The target was a glutathione transferase from Fusarium.

Target sequence: MATFEEAASIEASYLATKSFQYGSNIIIRPLLGVPSLDKETMEDIWNGLSNDLKAIDEILSTRKYLAGPDFTLADVWSMPWVFTLIDLKGGPDGLFSDLPHLKRWWDKVSVRPAWQEASKLMHEALEAVKENAGKSAQGD

Starting nanobody, numbered sequentially along its chain: EVQLQASGGGLVQAGGSLRLSCAASRSISSFHALGWYRQAPGKQRELVASIIRFEGPDYPDSVKGRFAISRDNAENTVYLQMNSLKPEDTAVYYCNTLGAFNRQFWGQGTQVTVSS

Backbone model:
């Protein structure tokens, strides 16, 4: 239980919040018509997120999954964020540079059938949002 | 699917205040963003307030300091407090939410008319 709570805290503290902050400027702000953050602020957000990903990678150097030897909800909750970050960085190579244990983890969890079903929907939604970015400020 | 109902519009004198409400048919606590837009006759719809998840409220300069967006997760309701109203604030106001997969849901509009 303590290891699961650590893994869930990692997702909540590092992955979900910071991944959302990074992605919101690329996807959500244009969609809503909110001005984008400046380049320096975006670099600071990415550097913080990148450092958190390095910390997660280090944890996975000694764990098969985020909470230990077994696949748990901690892994499930993290996968949509990693999927989104892969897309935003232009593919797996863009995200996993210097993150070998996170890459190994992703390669293992992303082939699960339930995830492959879910990722089709997420991919379609991400592509639709990127094509329509900025249009919501003008109305229908 | 989310259904939104905006209310609280009306006629008000310049300098006055109104509070708009937007009731959602389901929980809003996990939505990616909440917002208010307005559209005056012959003009494009424009953002007047937003809350992006994990971020504070955001406003265009035309309303900053006069409008305040807030939320009540227990009541599944988003609010827009409008103070120091001007005739140029006259418009139909719409609430909007951004849910899972960044799909937008829009409410019916509520008319706000500010007389000089």
């Amino acid at each position: 239980m303590a290891t699961f709570e650590e893994a869930a805290s990692i997702e909540a503290s590092y992955l979900a919040t910071k991944s959302f902050q990074y992605g919101s400027n690329i996807i959500i702000r244009p969609l809503l018509g909110v001005p984008s953050l400046d380049k320096e602020t975006m670099e600071d957000i990415w550097n913080g997120l990148s450092n958190d990903l390095k910390a997660i990678d280090e944890i996975l150097s000694t764990r098969k999954y985020l909470a230990g030897p077994d696949f748990t909800l901690a892994d499930v909750w993290s996968m949509p964020w990693v999927f989104t970050l892969i897309d935003l960085k232009g593919g797996p190579d863009g995200l996993f540079s210097d993150l070998p244990h996170l890459k190994r983890w992703w390669d293992k969890v992303s082939v699960r059938p339930a995830w492959q079903e879910a990722s089709k929907l997420m991919h379609e939604a991400l592509e639709a949002v990127k094509e329509n970015a900025g249009k919501s400020a003008q109305g229908d | 699917e989310v259904q939104l109902q905006a209310s609280g519009g009306g006629l008000v004198q310049a300098g006055g205040s109104l509070r708009l409400s937007c009731a959602a048919s389901r929980s809003i606590s996990s939505f990616h963003a909440l917002g208010w837009y307005r559209q005056a006759p012959g003009k494009q719809r424009e953002l007047v307030a937003s809350i992006i998840r994990f971020e504070g409220p955001d406003y265009p300069d035309s309303v900053k300091g006069r409008f305040a967006i807030s939320r009540d997760n227990a009541e599944n309701t988003v609010y827009l407090q409008m103070n120091s109203l001007k005739p140029e604030d006259t418009a139909v106001y719409y609430c909007n939410t951004l849910g899972a997969f960044n799909r937008q849901f829009w409410g019916q509009g509520t008319q706000v008319t500010v007389s000089s």

All structures and binding outcomes described here were predicted by computation, not measured.

The first variant combined His32Tyr in CDR1 with Asn102Leu in CDR3, and the prediction, in short, was better binding. Tyr32 kept the histidine's contacts with target Phe20 and Ile28 and also reached target Trp81, with which it formed a hydrogen bond. Asn102 had met only target Leu31, whereas leucine added Ile28, Trp81, Met122 and Ala125, a nonpolar surface that plausibly suited it better than an amide. Both substitutions were carried forward.

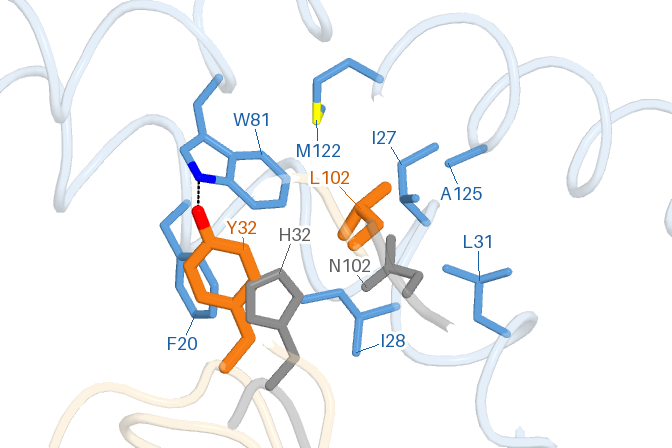
His32Tyr and Asn102Leu near target Phe20, Ile28, Trp81 and Met122, with old side chains gray, new ones orange and target residues blue. In every panel, a dashed line is a polar contact in that particular model; only those that persist from model to model count as bonds in the text.

With Asp58Glu in CDR2 and Leu102Gly, modelled binding fell below the running best. Glu58 preserved a salt bridge to target Arg29 but left Val34. Gly102 made a backbone hydrogen bond to target Asn132, probably poor compensation for the leucine's packing, and binder Tyr32 parted from target Trp81. Neither substitution was kept.

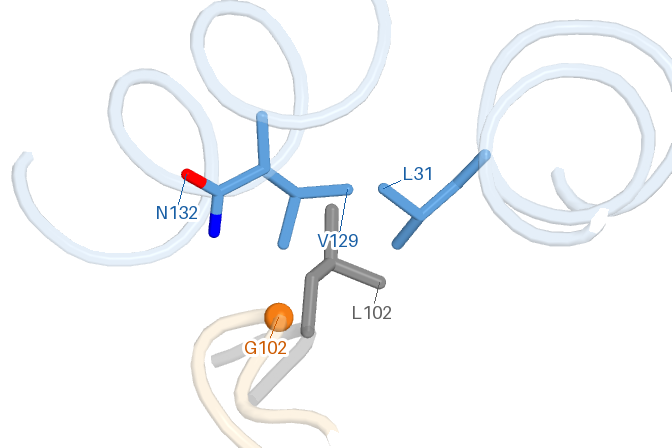
Leu102Gly near target Leu31, Val129 and Asn132, with the old binder laid onto the new pose.

A variant with Asp58Tyr and the CDR3 substitution Phe101Tyr was predicted to bind more favorably and became the running best. Tyr58 exchanged the salt bridge for packing along a target loop, at Pro35 as well as Val34. Tyr101 met the same target residues as phenylalanine: Pro80, Ala118, Leu121 and Met122. The broader loop contact may have helped, although the two effects were not separated.

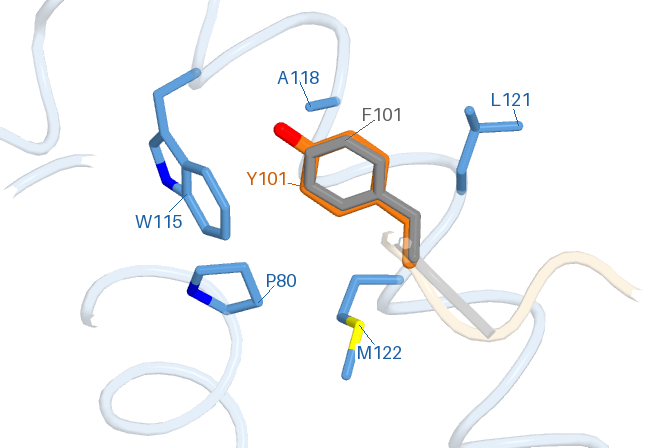
Phe101Tyr among target Pro80, Trp115, Ala118, Leu121 and Met122.

For Ile52Met and Arg53Leu in CDR2, together with Tyr101Asn, the predicted verdict was a large loss. Met52 kept target Leu32 and gained Arg29 but withdrew from Phe20 and Ile28, while binder Leu53 still lay against target Phe20. Asn101 merely grazed target Ala125, abandoning the tyrosine's contacts. Nonpolar packing had thinned in two places, a likely cause, and the variant was dropped.

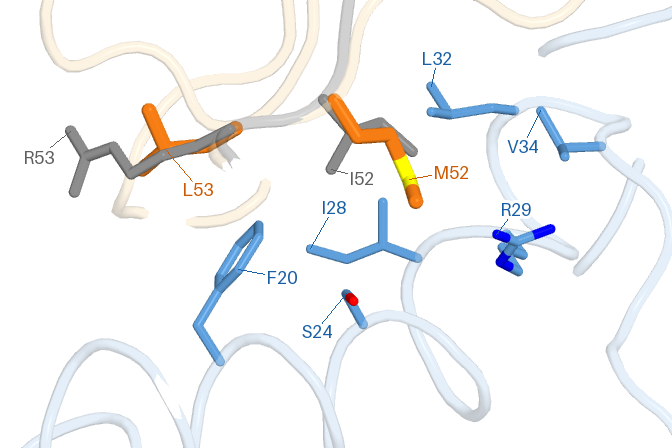
Ile52Met and Arg53Leu near target Phe20, Ile28, Arg29 and Leu32.

The prediction for Tyr32Trp with Arg53Pro was worse binding, so the running best stood. Trp32 reached target Met122 but lost Ile28 and the hydrogen bond to Trp81. Pro53 retained target Phe20 and added Glu5. Binder Leu102 also left target Trp81, suggesting that the bulkier ring or the rigid proline had disturbed the surrounding fit.

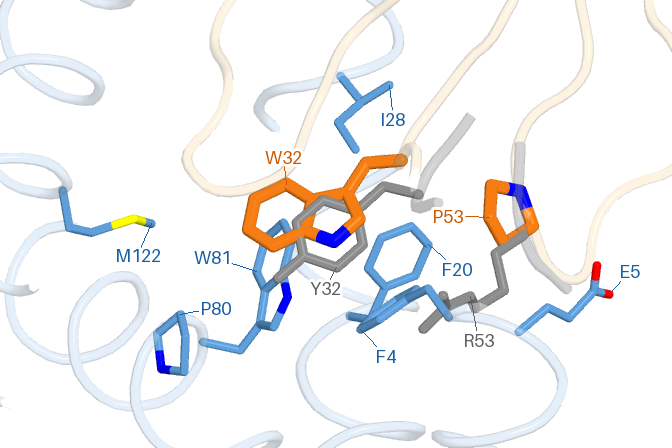
Tyr32Trp and Arg53Pro near target Glu5, Phe20, Ile28, Trp81 and Met122.

Glu55Tyr in CDR2, paired with Tyr101Asn, moved predicted binding downward and was not retained. Tyr55 replaced a salt bridge to target Arg29 with hydrogen bonds to Asn25 and the Gln21 backbone, and rested against target Gln21 and Leu37. Asn101 again only brushed target Ala125. Losing the ring at binder position 101 may have outweighed anything gained at 55.

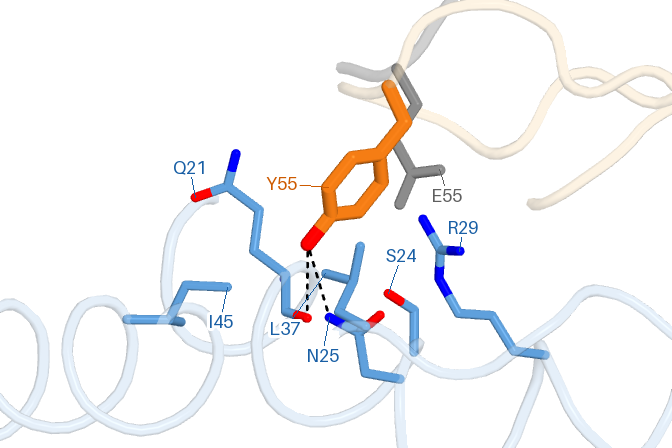
Glu55Tyr near target Gln21, Asn25, Arg29 and Leu37.

A variant carrying Tyr32Ile and Tyr58Arg was predicted to bind far less favorably than the running best. Ile32 still touched target Phe20, Ile28 and Trp81, but its side chain could form no hydrogen bond. Arg58 gave up the loop packing and brought a positive charge close to target Arg29, where repulsion was likely. Both were discarded.

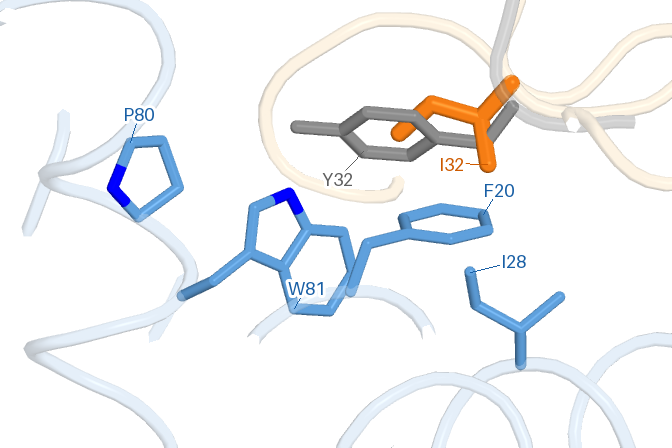
Tyr32Ile beside target Phe20, Ile28, Pro80 and Trp81.

Tyr32Ser, Arg53Tyr and Phe54Leu together drew a computed verdict of a large loss. Ser32 reached only target Phe20. In CDR2, Tyr53 touched that ring as arginine had, while Leu54 lost it and kept only target Thr17. Binder Leu102 also shed target Trp81 and Met122. Poorer coverage of the target's aromatic residues was a plausible cause, and the running best was unchanged.

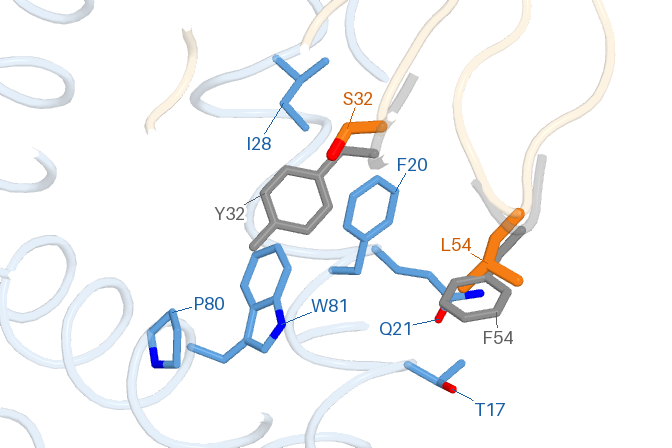
Tyr32Ser and Phe54Leu near target Thr17, Phe20, Ile28 and Trp81.

For Tyr32Thr with Phe54Arg, the prediction came down to weaker binding. Thr32 held target Phe20 but not Ile28 or Trp81. Arg54 stayed against target Phe20 and hydrogen-bonded to Thr17. That polar gain apparently did not offset the lost packing, which extended to binder Arg53, Tyr101 and Leu102, and the pair was set aside.

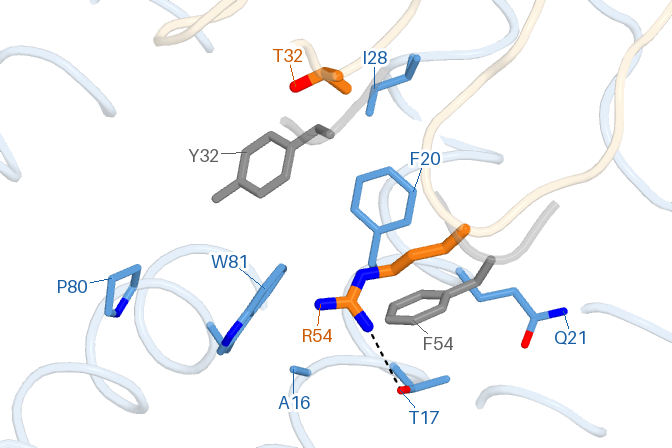
Tyr32Thr and Phe54Arg near target Thr17, Phe20, Ile28 and Trp81.

After Tyr32Ser and Leu102Pro, modelled binding dropped far below the running best. Ser32 was again confined to target Phe20. Pro102 touched target Ala125 and Val129 but relinquished Ile28, Trp81 and Met122, while binder Tyr101 lost target Pro80 and Ala118. Both loops seemed to cover less of the hydrophobic surface, and neither substitution survived.

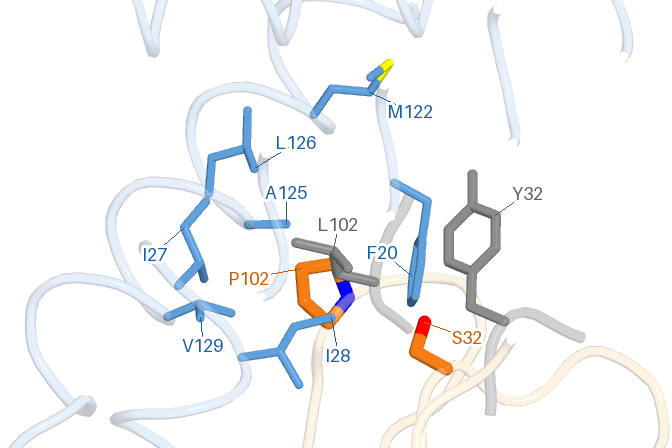
Tyr32Ser and Leu102Pro near target Phe20, Ile28, Met122, Ala125 and Val129.

Restoring three starting residues through Tyr32His, Tyr58Asp and Leu102Asn gave a far less favorable modelled complex. Asp58 recovered its salt bridge to target Arg29 but lost Pro35. His32 touched only target Phe20, and Asn102 only target Val129. The ion pair was apparently no match for the packing surrendered, and the running best remained.

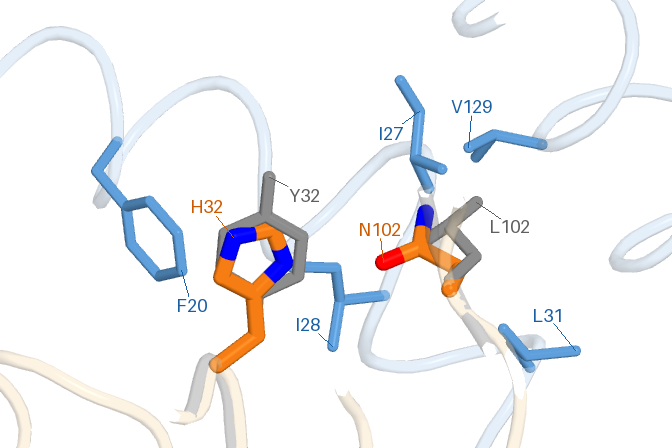
Tyr32His and Leu102Asn near target Phe20, Ile28 and Val129, with the old binder laid onto the new pose.

On Tyr32Asp, Glu55Lys and the CDR3 substitution Asn96Phe, the predicted verdict was a gain, and all three entered the running best. Lys55 traded the salt bridge with target Arg29 for hydrogen bonds to Ser24, Asn25 and the Gln21 backbone, partners suited to its flexible chain and amino group. Phe96 settled against target Leu32, which asparagine had scarcely reached. Asp32 kept only target Phe20, so its contacts did not explain the improvement. Gains at binder positions 55 and 96 may have covered a cost at 32.

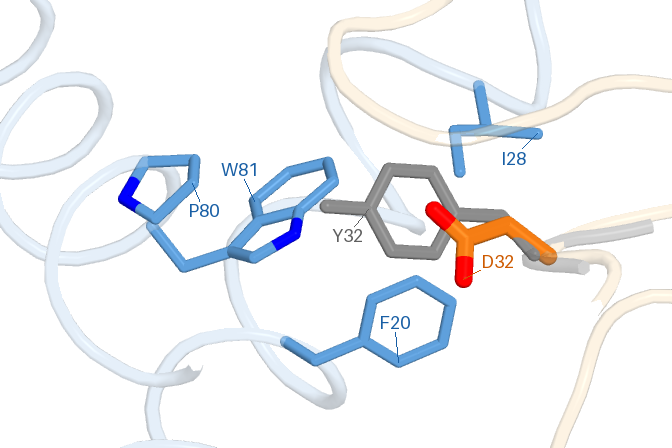
Tyr32Asp beside target Phe20, Ile28, Pro80 and Trp81.

The computed outlook for Arg53Tyr with Leu98Val in CDR3 was worse binding. Tyr53 preserved the contact with target Phe20. Val98, one carbon smaller than leucine, held target Leu31 but no longer extended to Ile28. That gap may have mattered more than a new contact between binder Gln104 and target Leu31, and the variant was dropped.

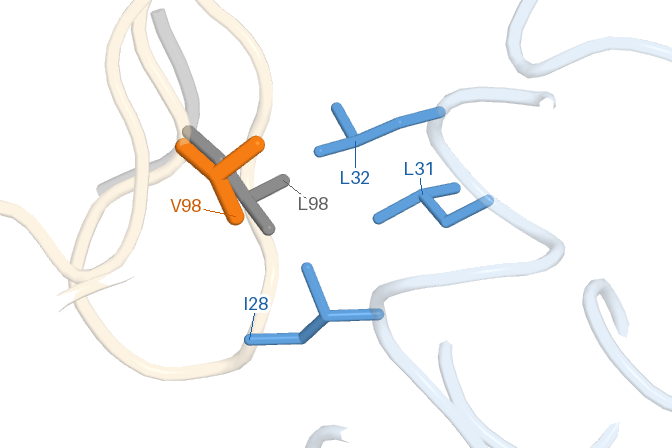
Leu98Val beside target Ile28, Leu31 and Leu32.

Asp32Ala with Leu98Tyr lowered predicted binding relative to the running best and was not adopted. Ala32 touched target Phe20 as aspartate had, while Tyr98 kept target Leu31 but exchanged Ile28 for Leu32. Binder Ser30 and Tyr101 found new contacts, yet Lys55 lost its hydrogen bonds to target Ser24 and Asn25. The larger ring may have shifted how the nanobody sat.

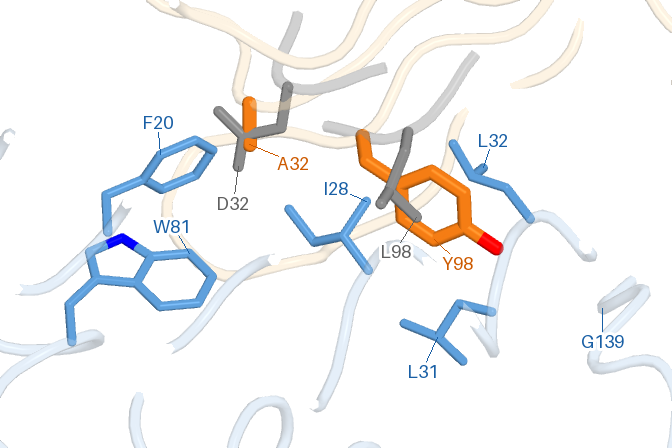
Asp32Ala and Leu98Tyr near target Phe20, Ile28, Leu31 and Leu32.

In simulation, the variant with Asp32Phe and Tyr58Glu was predicted to bind far less favorably than the running best. Phe32 added target Ile28, and Glu58 paired with target Arg29 at the expense of Val34 and Pro35. Binder Lys55 also lost its hydrogen bonds to target Gln21 and Ser24. A salt bridge again seemed a poor replacement for the tyrosine ring, and neither change was kept.

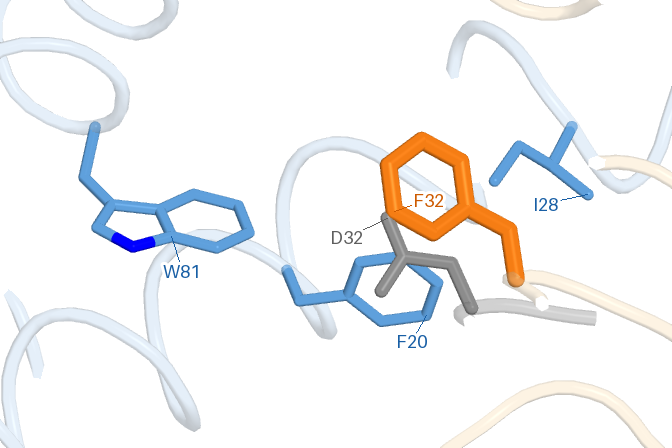
Asp32Phe beside target Phe20, Ile28 and Trp81.

For Asp32Ser with Tyr58Lys, the computed verdict was a large loss, leaving the running best in place. The nanobody could not be positioned reliably, so the fate of its contacts with target Phe20, Val34 and Pro35 was unknown. Repulsion between Lys58 and target Arg29 remained only a conjecture.

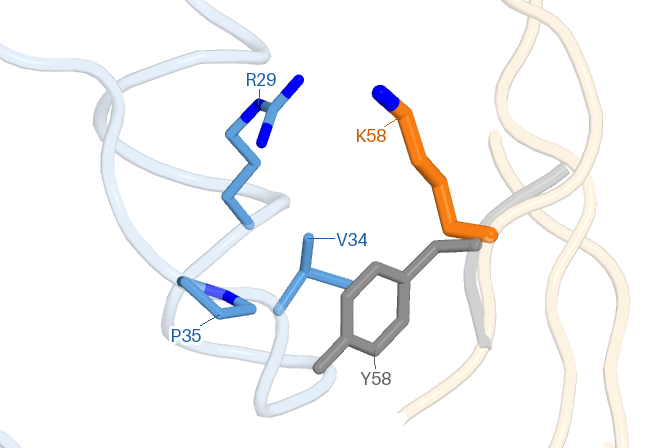
Tyr58Lys near target Arg29, Val34 and Pro35, with the variant laid onto the earlier design's pose.

The best design overall came from the twelfth variant and differed from the start by His32Asp, Glu55Lys, Asp58Tyr, Asn96Phe, Phe101Tyr and Asn102Leu. It was predicted to bind far better than the starting nanobody, through a confidently modelled interface.

Final sequence: EVQLQASGGGLVQAGGSLRLSCAASRSISSFDALGWYRQAPGKQRELVASIIRFKGPYYPDSVKGRFAISRDNAENTVYLQMNSLKPEDTAVYYCFTLGAYLRQFWGQGTQVTVSS

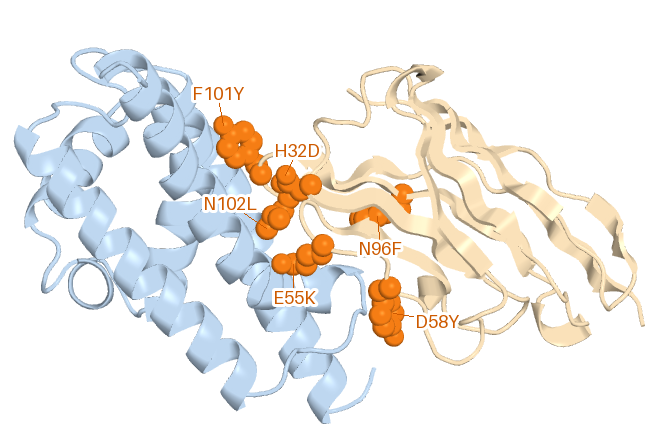
The whole final complex, with the target pale blue, the binder pale orange and side chains that differ from the start as orange spheres.

The predictions favored broad nonpolar coverage of this target, although substitutions always came in groups and each preference was therefore an inference. In CDR3, they favored an aromatic ring at 101 against target Pro80, Ala118, Leu121 and Met122, and leucine at 102 against target Ile27, Ile28, Trp81, Met122 and Ala125. Leucine at 98 spanned target Ile28 and Leu31, and phenylalanine at 96 covered target Leu32, whose backbone hydrogen-bonded to the binder's framework Tyr37.

In CDR2, they favored Ile52 and Phe54 around target Phe20, tyrosine at 58 on target Val34 and Pro35, and a hydrogen-bond donor such as lysine at 55, facing target Gln21, Ser24 and Asn25. Binder position 32 was less settled: tyrosine made rich contacts, yet the best design carried aspartate. The predictions argued against charged residues at 58, even those able to pair with target Arg29, against asparagine at 101, against glycine, proline or asparagine at 102, and against either shortening or enlarging the leucine at 98.